The target was a bacterial D,D-heptose 1,7-bisphosphate phosphatase: MKRKAIFLDRDGTINPDPGYISNSDDFNLFDGVAESLAAIKKAGYLLILISNQSGIARKLITPEALDKIHEKLQKLLKPYDAEFDAIYFCPHHPDFPYEGITDCNCRKPKPGMILQAIKDWGIDPSLSYMAGDRDSDIKAGIKSSVEPVLISKSPSEKYPETRHFQNMQDFVKWLLSGTL

The starting binder was a 125-residue nanobody: EVQLVESGGGLVQPGGSLRLSCAASGFTGSVITDYWVRQAPGKGLEWVSEIRVKTDTIKYPQSVRGRFTISRDNAKNTLYLQMNSLRPEDTAVYYCAKWILEITDDGGGIQTPVRGQGTLVTVSS

Modelled complex:
Amino acid sequence: MKRKAIFLDRDGTINPDPGYISNSDDFNLFDGVAESLAAIKKAGYLLILISNQSGIARKLITPEALDKIHEKLQKLLKPYDAEFDAIYFCPHHPDFPYEGITDCNCRKPKPGMILQAIKDWGIDPSLSYMAGDRDSDIKAGIKSSVEPVLISKSPSEKYPETRHFQNMQDFVKWLLSGTL
Amino acid sequence: EVQLVESGGGLVQPGGSLRLSCAASGFTGSVITDYWVRQAPGKGLEWVSEIRVKTDTIKYPQSVRGRFTISRDNAKNTLYLQMNSLRPEDTAVYYCAKWILEITDDGGGIQTPVRGQGTLVTVSS
């Protein structure tokens, strides 16, 4: 039986995006996000983070700093029983070789991370959503046959048909509507 | 498939000691952090120790500092928790856990939590 998932962007979607976060002390969730993720998990969705981290290739963020940020994320979610089941990240940037790679399939808007997670977890893309705050998230969802969801102040001008909510709480209310 | 199996739990009197073991197998990546968590009856999970593998940095919460010691044996893929001066409030199911990194063929990263099924520690006067 195939599983359902919520794929999520990190910066700008679940936490404020001040640019390249390089210290776990500066990483915090938006208010209400932990509760929203808990509700998603209670409804039987896998939680999968899908994140571009080109700061690694650009040498703005160390791999160890990213590890600490991801560990802090899970520590913030653990009291809510809302931890991510997996975190997928792309360290690449087309202008900055990283371990010999400038052209990858994982950097959003390419679908590589979502497609890998679908394979790894036996996910049904038709039962799943890709939620993020940027057009690159929308496009990655489309390319992987996962319905995109935009979480932002305004709808996308480029992808105006995309389902849109101003925050995670409104998305989760819609997702779980008809559930008591 | 990664498997973690805890052992060494049991009944012990206050002030006593136990040593928990966690045997690990099935890794396809590298361990970022080894750690122990516990769940007391009717309560949520509480972190009780960790080792960051690359730096050998060890941390404990105040509740167990000076009484618990985490260690590992890389040759045996085994994690240990030495628990001394045990108190009734240390009664819990203890789980070993790992935060694991895998690198894909495309050079991307995948990080996942892995946790065992737990071993019961009862501290009773």
């Amino acid at each position: 039986m195939k599983r359902k998932a919520i794929f999520l962007d990190r910066d700008g979607t679940i936490n404020p995006d001040p640019g390249y976060i390089s210290n776990s002390d500066d990483f915090n969730l938006f208010d209400g996000v932990a509760e929203s993720l808990a509700a998603i998990k209670k409804a039987g969705y896998l939680l999968i983070l899908i994140s571009n981290q080109s700061g690694i290739a650009r040498k703005l963020i160390t791999p160890e700093a990213l590890d600490k940020i991801h560990e802090k994320l899970q520590k913030l979610l653990k009291p809510y029983d809302a931890e991510f089941d997996a975190i997928y990240f792309c360290p690449h940037h087309p202008d900055f070789p990283y371990e010999g790679i400038t052209d990858c399939n994982c950097r959003k808007p390419k679908p590589g991370m979502i497609l890998q997670a679908i394979k790894d977890w036996g996910i049904d893309p038709s039962l799943s959503y890709m939620a993020g705050d940027r057009d690159s998230d929308i496009k990655a969802g489309i390319k992987s046959s996962v319905e995109p969801v935009l979480i932002s102040k305004s709808p996308s001008e480029k992808y105006p048909e995309t389902r849109h909510f101003q925050n995670m709480q409104d998305f989760v209310k819609w997702l779980l509507s008809g559930t008591l | 498939e990664v498997q973690l199996v805890e052992s060494g739990g049991g009944l012990v009197q206050p002030g006593g000691s136990l040593r928990l073991s966690c045997a690990a197998s099935g890794f396809t990546g590298s361990v970022i952090t080894d750690y122990w968590v516990r769940q007391a009856p009717g309560k949520g999970l509480e972190w009780v120790s960790e080792i960051r593998v690359k730096t050998d940095t060890i941390k404990y919460p105040q509740s167990v500092r000076g009484r618990f010691t985490i260690s590992r044996d890389n040759a045996k893929n085994t994690l240990y928790l030495q628990m001394n001066s045990l108190r009734p409030e240390d009664t819990a199911v203890y789980y070993c856990a790992k935060w694991i990194l895998e690198i894909t063929d495309d050079g991307g990263g995948i990080q996942t939590p892995v946790r065992g099924q737990g071993t019961l520690v009862t501290v009773s006067s």

The site spanned a target helix, including Asp67 to Lys78, and a neighboring strand, Ala86 to Cys90. The nanobody's CDR3 loop paired with the strand through backbone hydrogen bonds and laid side chains against the helix, which CDR1, CDR2 and the framework also touched. Numbering is sequential along each chain and follows no antibody scheme. All structures were modeled, so every effect on binding should be read as a prediction, not a measurement.

The first variant was Trp99Glu, in CDR3, where the tryptophan had rested against the target's Glu71, Gln74 and Ile87. With this mutation, the binder was predicted to rank far below the start, which remained the working design. No reliable binding pose emerged. Trading a broad ring for a small acid probably removed packing and put a negative charge beside Glu71.

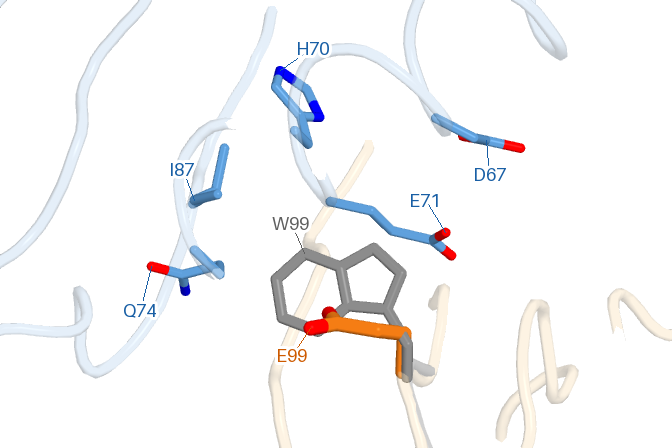
Trp99Glu, with the old side chain in gray, the new one in orange, and target residues including Glu71, Gln74 and Ile87 in blue. The close-ups each come from a single predicted structure, whose polar contacts are dashed; the description keeps to bonds found in a majority of the models.

Gly108Phe changed a CDR3 glycine that had only grazed the target's Phe89, Pro91, His92 and Cys106. The modeled complex suggested tighter binding, and this became the working design. The new ring packed against target Tyr88, Cys106, Met113 and Gln116. Covering that largely nonpolar patch apparently outweighed the loss of hydrogen bonds from the binder's Asp106 to the backbone of target Asn105 and Cys106.

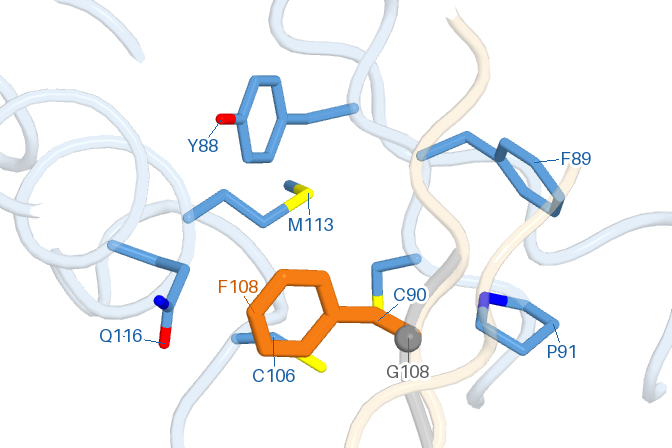
Gly108Phe among target residues including Tyr88, Cys106, Met113 and Gln116.

Gln111Ile replaced a CDR3 glutamine that had hydrogen-bonded to target Asp67 and His70, leaned on His70 and Phe89, and paired its backbone with Ile87. When introduced, it was predicted to impair binding severely. Isoleucine kept the packing and backbone pairing but lost the side-chain hydrogen bonds, while binder Trp99 and Thr112 lost touch with target Ile87 and Ala86, respectively. Branching so close to the backbone may have disturbed the fit along the strand.

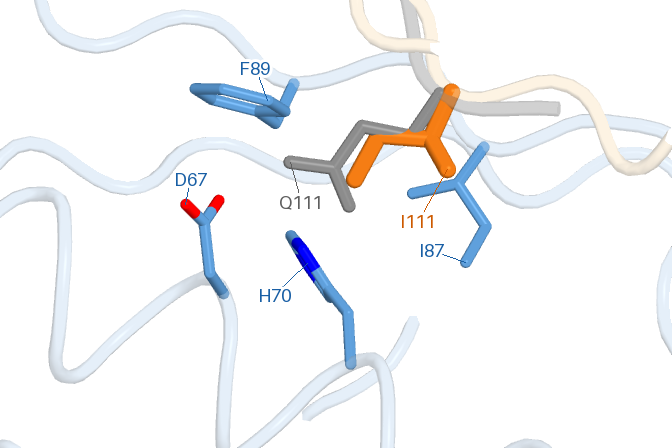
Gln111Ile with the target's Asp67, His70, Ile87 and Phe89.

Ile32Tyr and Gly109Met came together. Ile32, in CDR1, had touched target Asp67, and Gly109, in CDR3, had shared a backbone hydrogen bond with target Phe89. The prediction for the pair was strongly unfavorable, with no dependable pose. A side chain at 109 might have crowded the strand pairing, but the bulkier residue at 32 could also have been responsible.

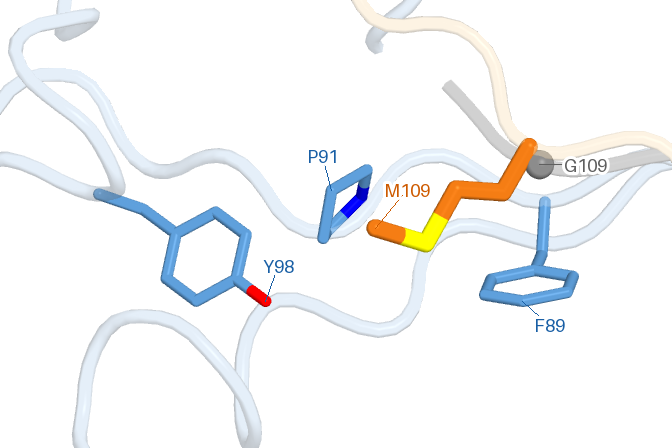
Gly109Met beside target Phe89, Pro91 and Tyr98.

Asp106Gly and Pro113Arg altered two lightly engaged CDR3 residues. The aspartate had brushed target His92 and Ile101, and the proline had skimmed Gln74, Phe84 and Asp85. The pair seemed to leave predicted affinity lower. Gly106 stayed peripheral and Arg113 found no stable partner, while binder Thr33, Leu45 and Glu50 lost their respective contacts with target Glu71, Lys75 and Lys78. Either mutation could have changed the loop's flexibility and shifted the nanobody on the helix.

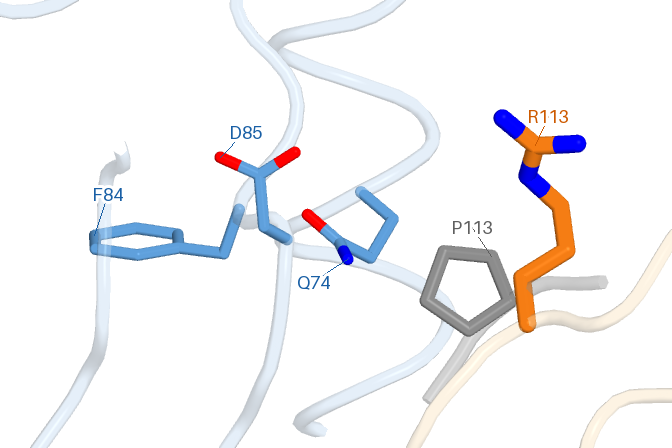
Pro113Arg with target Gln74, Phe84 and Asp85.

Phe108Tyr added a hydroxyl to the ring lying against target Tyr88 and Met113, and its companion, Gln111Gly, removed the side chain that had bonded to target Asp67 and His70. The computed consequence was greatly weakened binding, and the variant could not be placed with confidence. A poorly accommodated hydroxyl and a gap at 111 were both plausible causes.

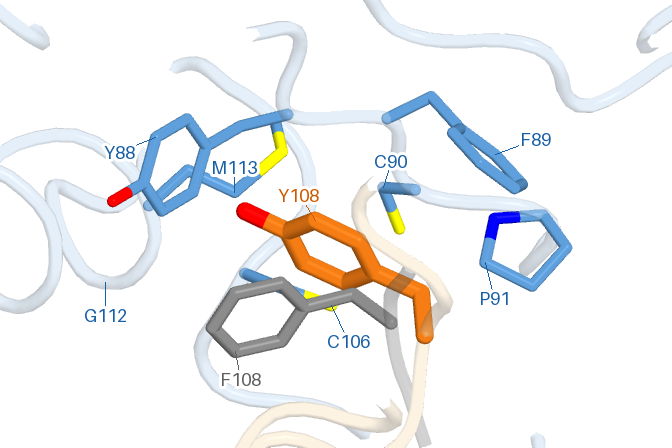
Phe108Tyr, overlaid on the earlier design's pose, with target residues including Tyr88, Cys106 and Met113.

Trp99Tyr was paired with Ile110Thr. The tryptophan had lain against the target helix at Glu71 and Gln74, and the CDR3 isoleucine against target Tyr88. With both mutations, the binder was expected to rank far below the working design. No convincing pose was found. Threonine may have offered Tyr88 too little nonpolar surface, though this variant could not separate the two changes.

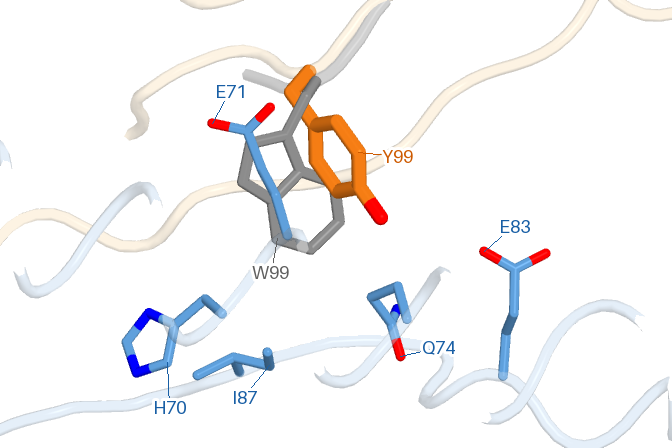
Trp99Tyr, overlaid on the earlier design's pose, with target His70, Glu71, Gln74, Glu83 and Ile87.

Glu50Asp shortened a CDR2 acid that had formed a salt bridge with target Lys75. The modeled complex pointed to looser binding. That bridge survived, and binder Trp47 gained contact with Lys75, but binder Arg52 lost a salt bridge to target Glu64. Reaching the lysine with a shorter side chain may have pulled the rest of CDR2 out of position.

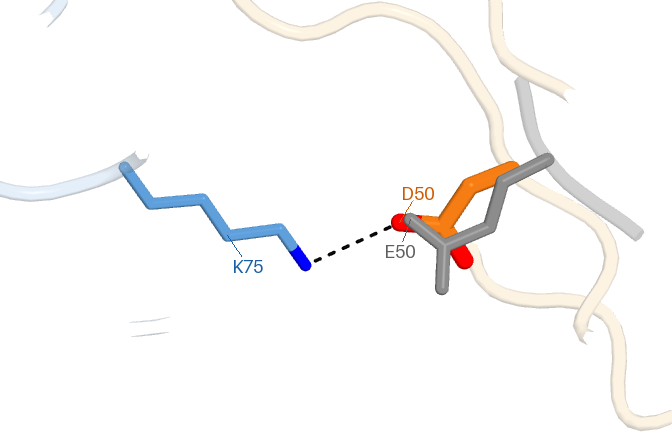
Glu50Asp next to the target's Lys75.

Leu101Met exchanged a CDR3 leucine that had sat against target Phe89. In this binder, the mutation was predicted to impair binding. Methionine touched the same ring, so the contacts did not explain the decline, although a more flexible side chain generally costs more to hold still.

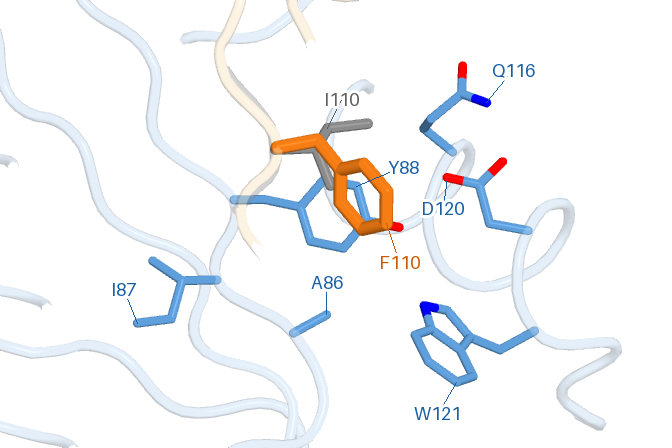
Leu101Met with target Asp67 and Phe89.

Ile110Phe put an aromatic ring where isoleucine had met target Tyr88. For binding, the computed effect was very unfavorable, and no trustworthy pose remained. Both residues are hydrophobic, which suggested that size and shape mattered here, between two binder residues whose backbones bonded to the target strand.

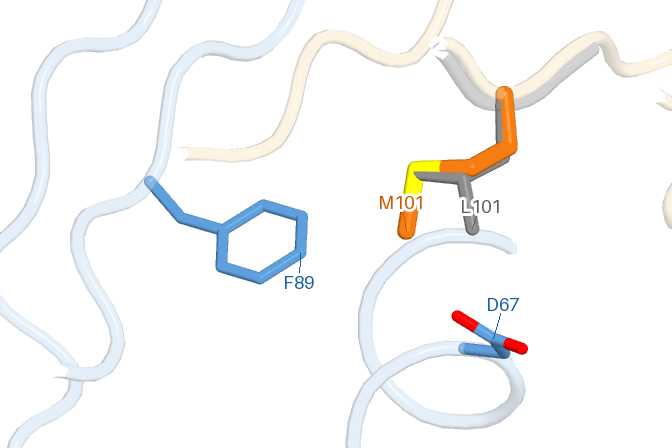
Ile110Phe among target residues including Tyr88, Gln116, Asp120 and Trp121.

Gly107Val added a side chain where CDR3 had passed lightly over target Pro91, His92 and Ile101. It appeared to leave modeled affinity much lower, without a well-defined pose. Glycine permits backbone angles and close approaches that valine resists, and the loop may have needed either.

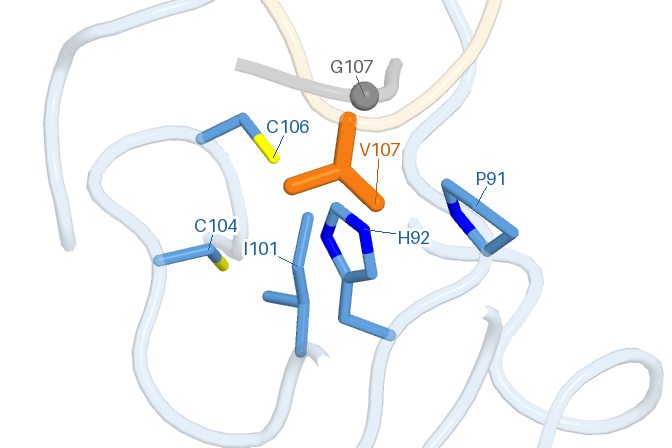
Gly107Val, overlaid on the earlier design's pose, with target residues including Pro91, His92 and Ile101.

Phe108Thr replaced the ring that had covered target Tyr88, Cys106, Met113 and Gln116. The predicted consequence was weakened binding. Threonine made only glancing contact with Tyr88, Phe89, Cys106 and Met113, and was probably too small to cover the patch.

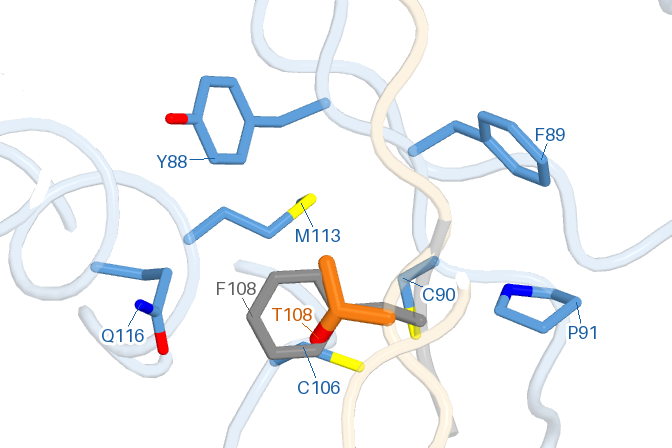
Phe108Thr with target residues including Tyr88, Phe89, Cys106 and Met113.

Phe108His offered the same patch a smaller, more polar ring. With histidine there, the binder was predicted to rank far below the working design. The nanobody adopted a different pose, in which His108 merely brushed target Lys143. A ring alone was apparently not enough, and phenylalanine's nonpolar character likely mattered too.

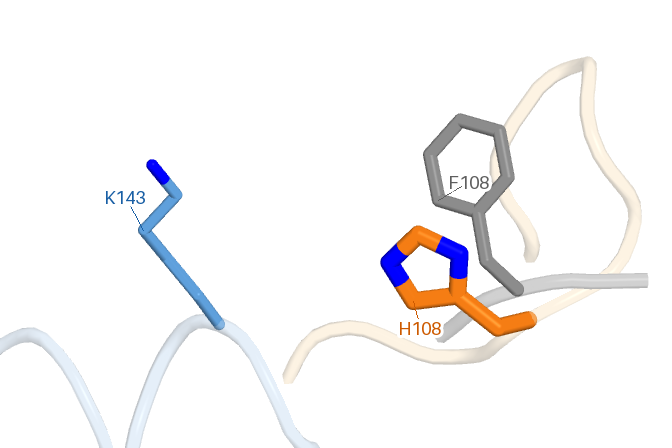
Phe108His near target Lys143, with the old binder overlaid on the new pose.

Tyr35Glu changed a CDR1 tyrosine that had made no consistent contact with the target. The modeled complex indicated tighter binding, and Glu35 joined Phe108 in the working design. The contacts did not explain the gain: the new acid sat near target Glu71, a like charge, while binder Thr33 lost its hydrogen bond to Glu71 and binder Thr112 its contact with target Ala86. Attraction to the target's nearby Lys78 was one possible compensation.

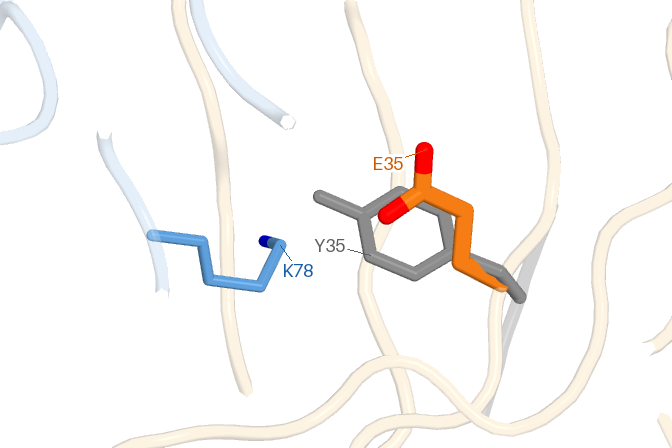
Tyr35Glu with the target's Lys78.

Lys54Ala trimmed a CDR2 lysine that had scarcely reached target Glu64. When introduced, it had essentially no predicted effect on binding, and it was not carried forward. Alanine made no lasting contact, and the lysine's loose encounter with the acid had presumably contributed little.

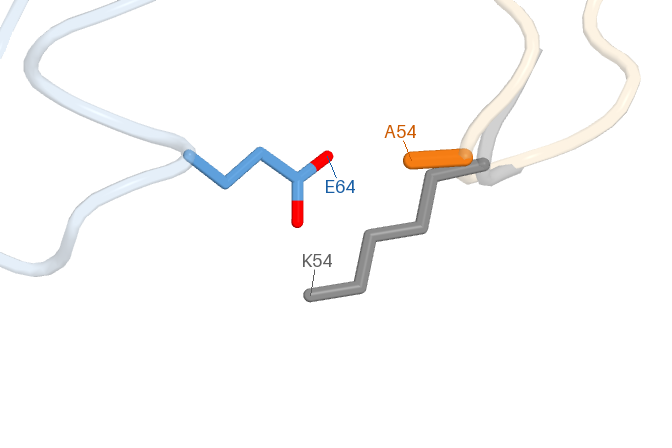
Lys54Ala with the target's Glu64.

Gly107Ile returned to the glycine beside the target loops bearing His92 and Ile101. The prediction was strongly unfavorable, and the complex had no reliable arrangement. Isoleucine, like valine, branches next to the backbone, supporting the idea that this part of CDR3 needed to stay small or flexible.

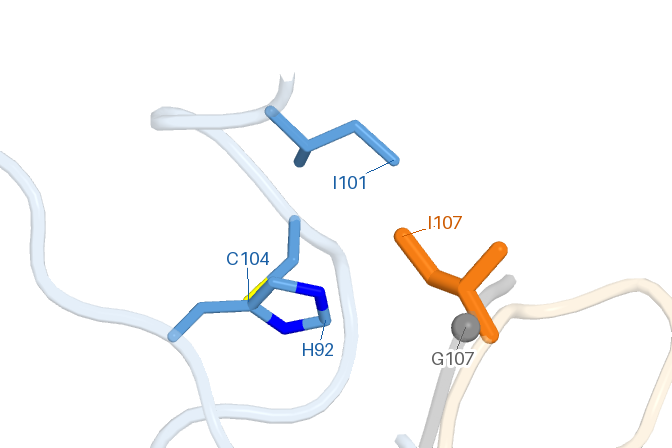
Gly107Ile beside target His92, Ile101 and Cys104.

Trp99Tyr was then combined with Gln111Met. In the working design, the tryptophan had contacted target His70, Glu71, Gln74 and Ile87, while the glutamine had hydrogen-bonded to target Asp67 and His70 and packed against His70 and Phe89. The pair seemed to leave predicted affinity higher, and both mutations were kept. Tyr99 still lay against Glu71 and Gln74 and added hydrogen bonds to target Lys78 and Glu83. Met111 rested on Asp67 and His70 and preserved the backbone bond to Ile87, and binder Glu35 was no longer close to Glu71. The tyrosine's hydroxyl and the methionine's pliable, unbranched chain may both have helped, but neither was tested alone. The result also cast suspicion on Ile110Thr in the earlier Trp99Tyr pairing, although the backgrounds differed.

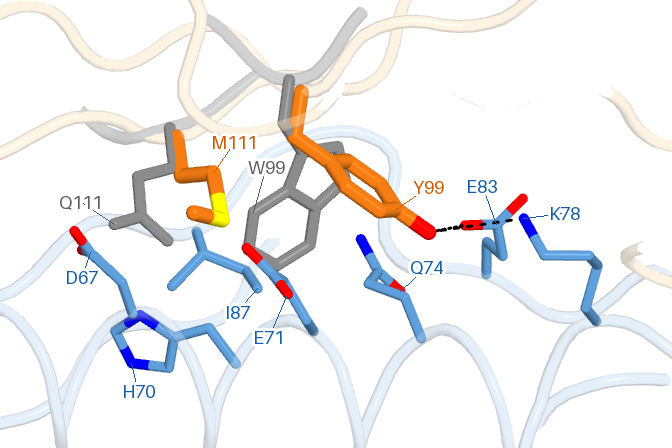
Trp99Tyr and Gln111Met with target residues including Asp67, His70, Glu71, Gln74, Lys78 and Glu83.

The best design overall carried Tyr35Glu, Trp99Tyr, Gly108Phe and Gln111Met. It had a confidently modeled interface and was predicted to bind far better than the start.

Its sequence was: EVQLVESGGGLVQPGGSLRLSCAASGFTGSVITDEWVRQAPGKGLEWVSEIRVKTDTIKYPQSVRGRFTISRDNAKNTLYLQMNSLRPEDTAVYYCAKYILEITDDGFGIMTPVRGQGTLVTVSS

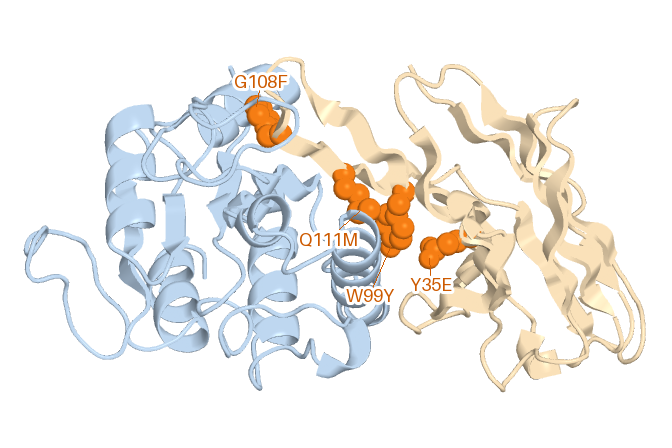
The whole final complex, with the target in pale blue, the binder in pale orange, and side chains that differ from the start as orange spheres.

Against this target, the predictions favored a CDR3 that paired with the strand, using the backbones of binder residues 109 and 111 to bond with target Phe89 and Ile87. Around that pairing, they favored well-fitted nonpolar side chains on the binder: phenylalanine at 108 for the patch around target Tyr88 and Met113, isoleucine at 110 for Tyr88, and leucine at 101 for Phe89. Facing the helix, the best combination was an aromatic hydrogen-bonding residue, tyrosine, at 99 with an unbranched methionine at 111.

The helix's charges were met by opposite ones. In the final model, binder Glu35, Glu50 and Arg52 formed salt bridges with target Lys78, Lys75 and Glu71, respectively, while the framework's Val37, Leu45 and Trp47 packed against Lys78. The binder's Lys54 appeared dispensable.

The predictions argued against an acid at binder position 99, a shorter acid at 50, methionine at 101, branched side chains at 107, smaller or more polar residues at 108, phenylalanine at 110 and isoleucine at 111. Changes to Ile32, Asp106, Gly109 and Pro113 fared poorly too, but they were tried only in pairs, so those warnings were less specific.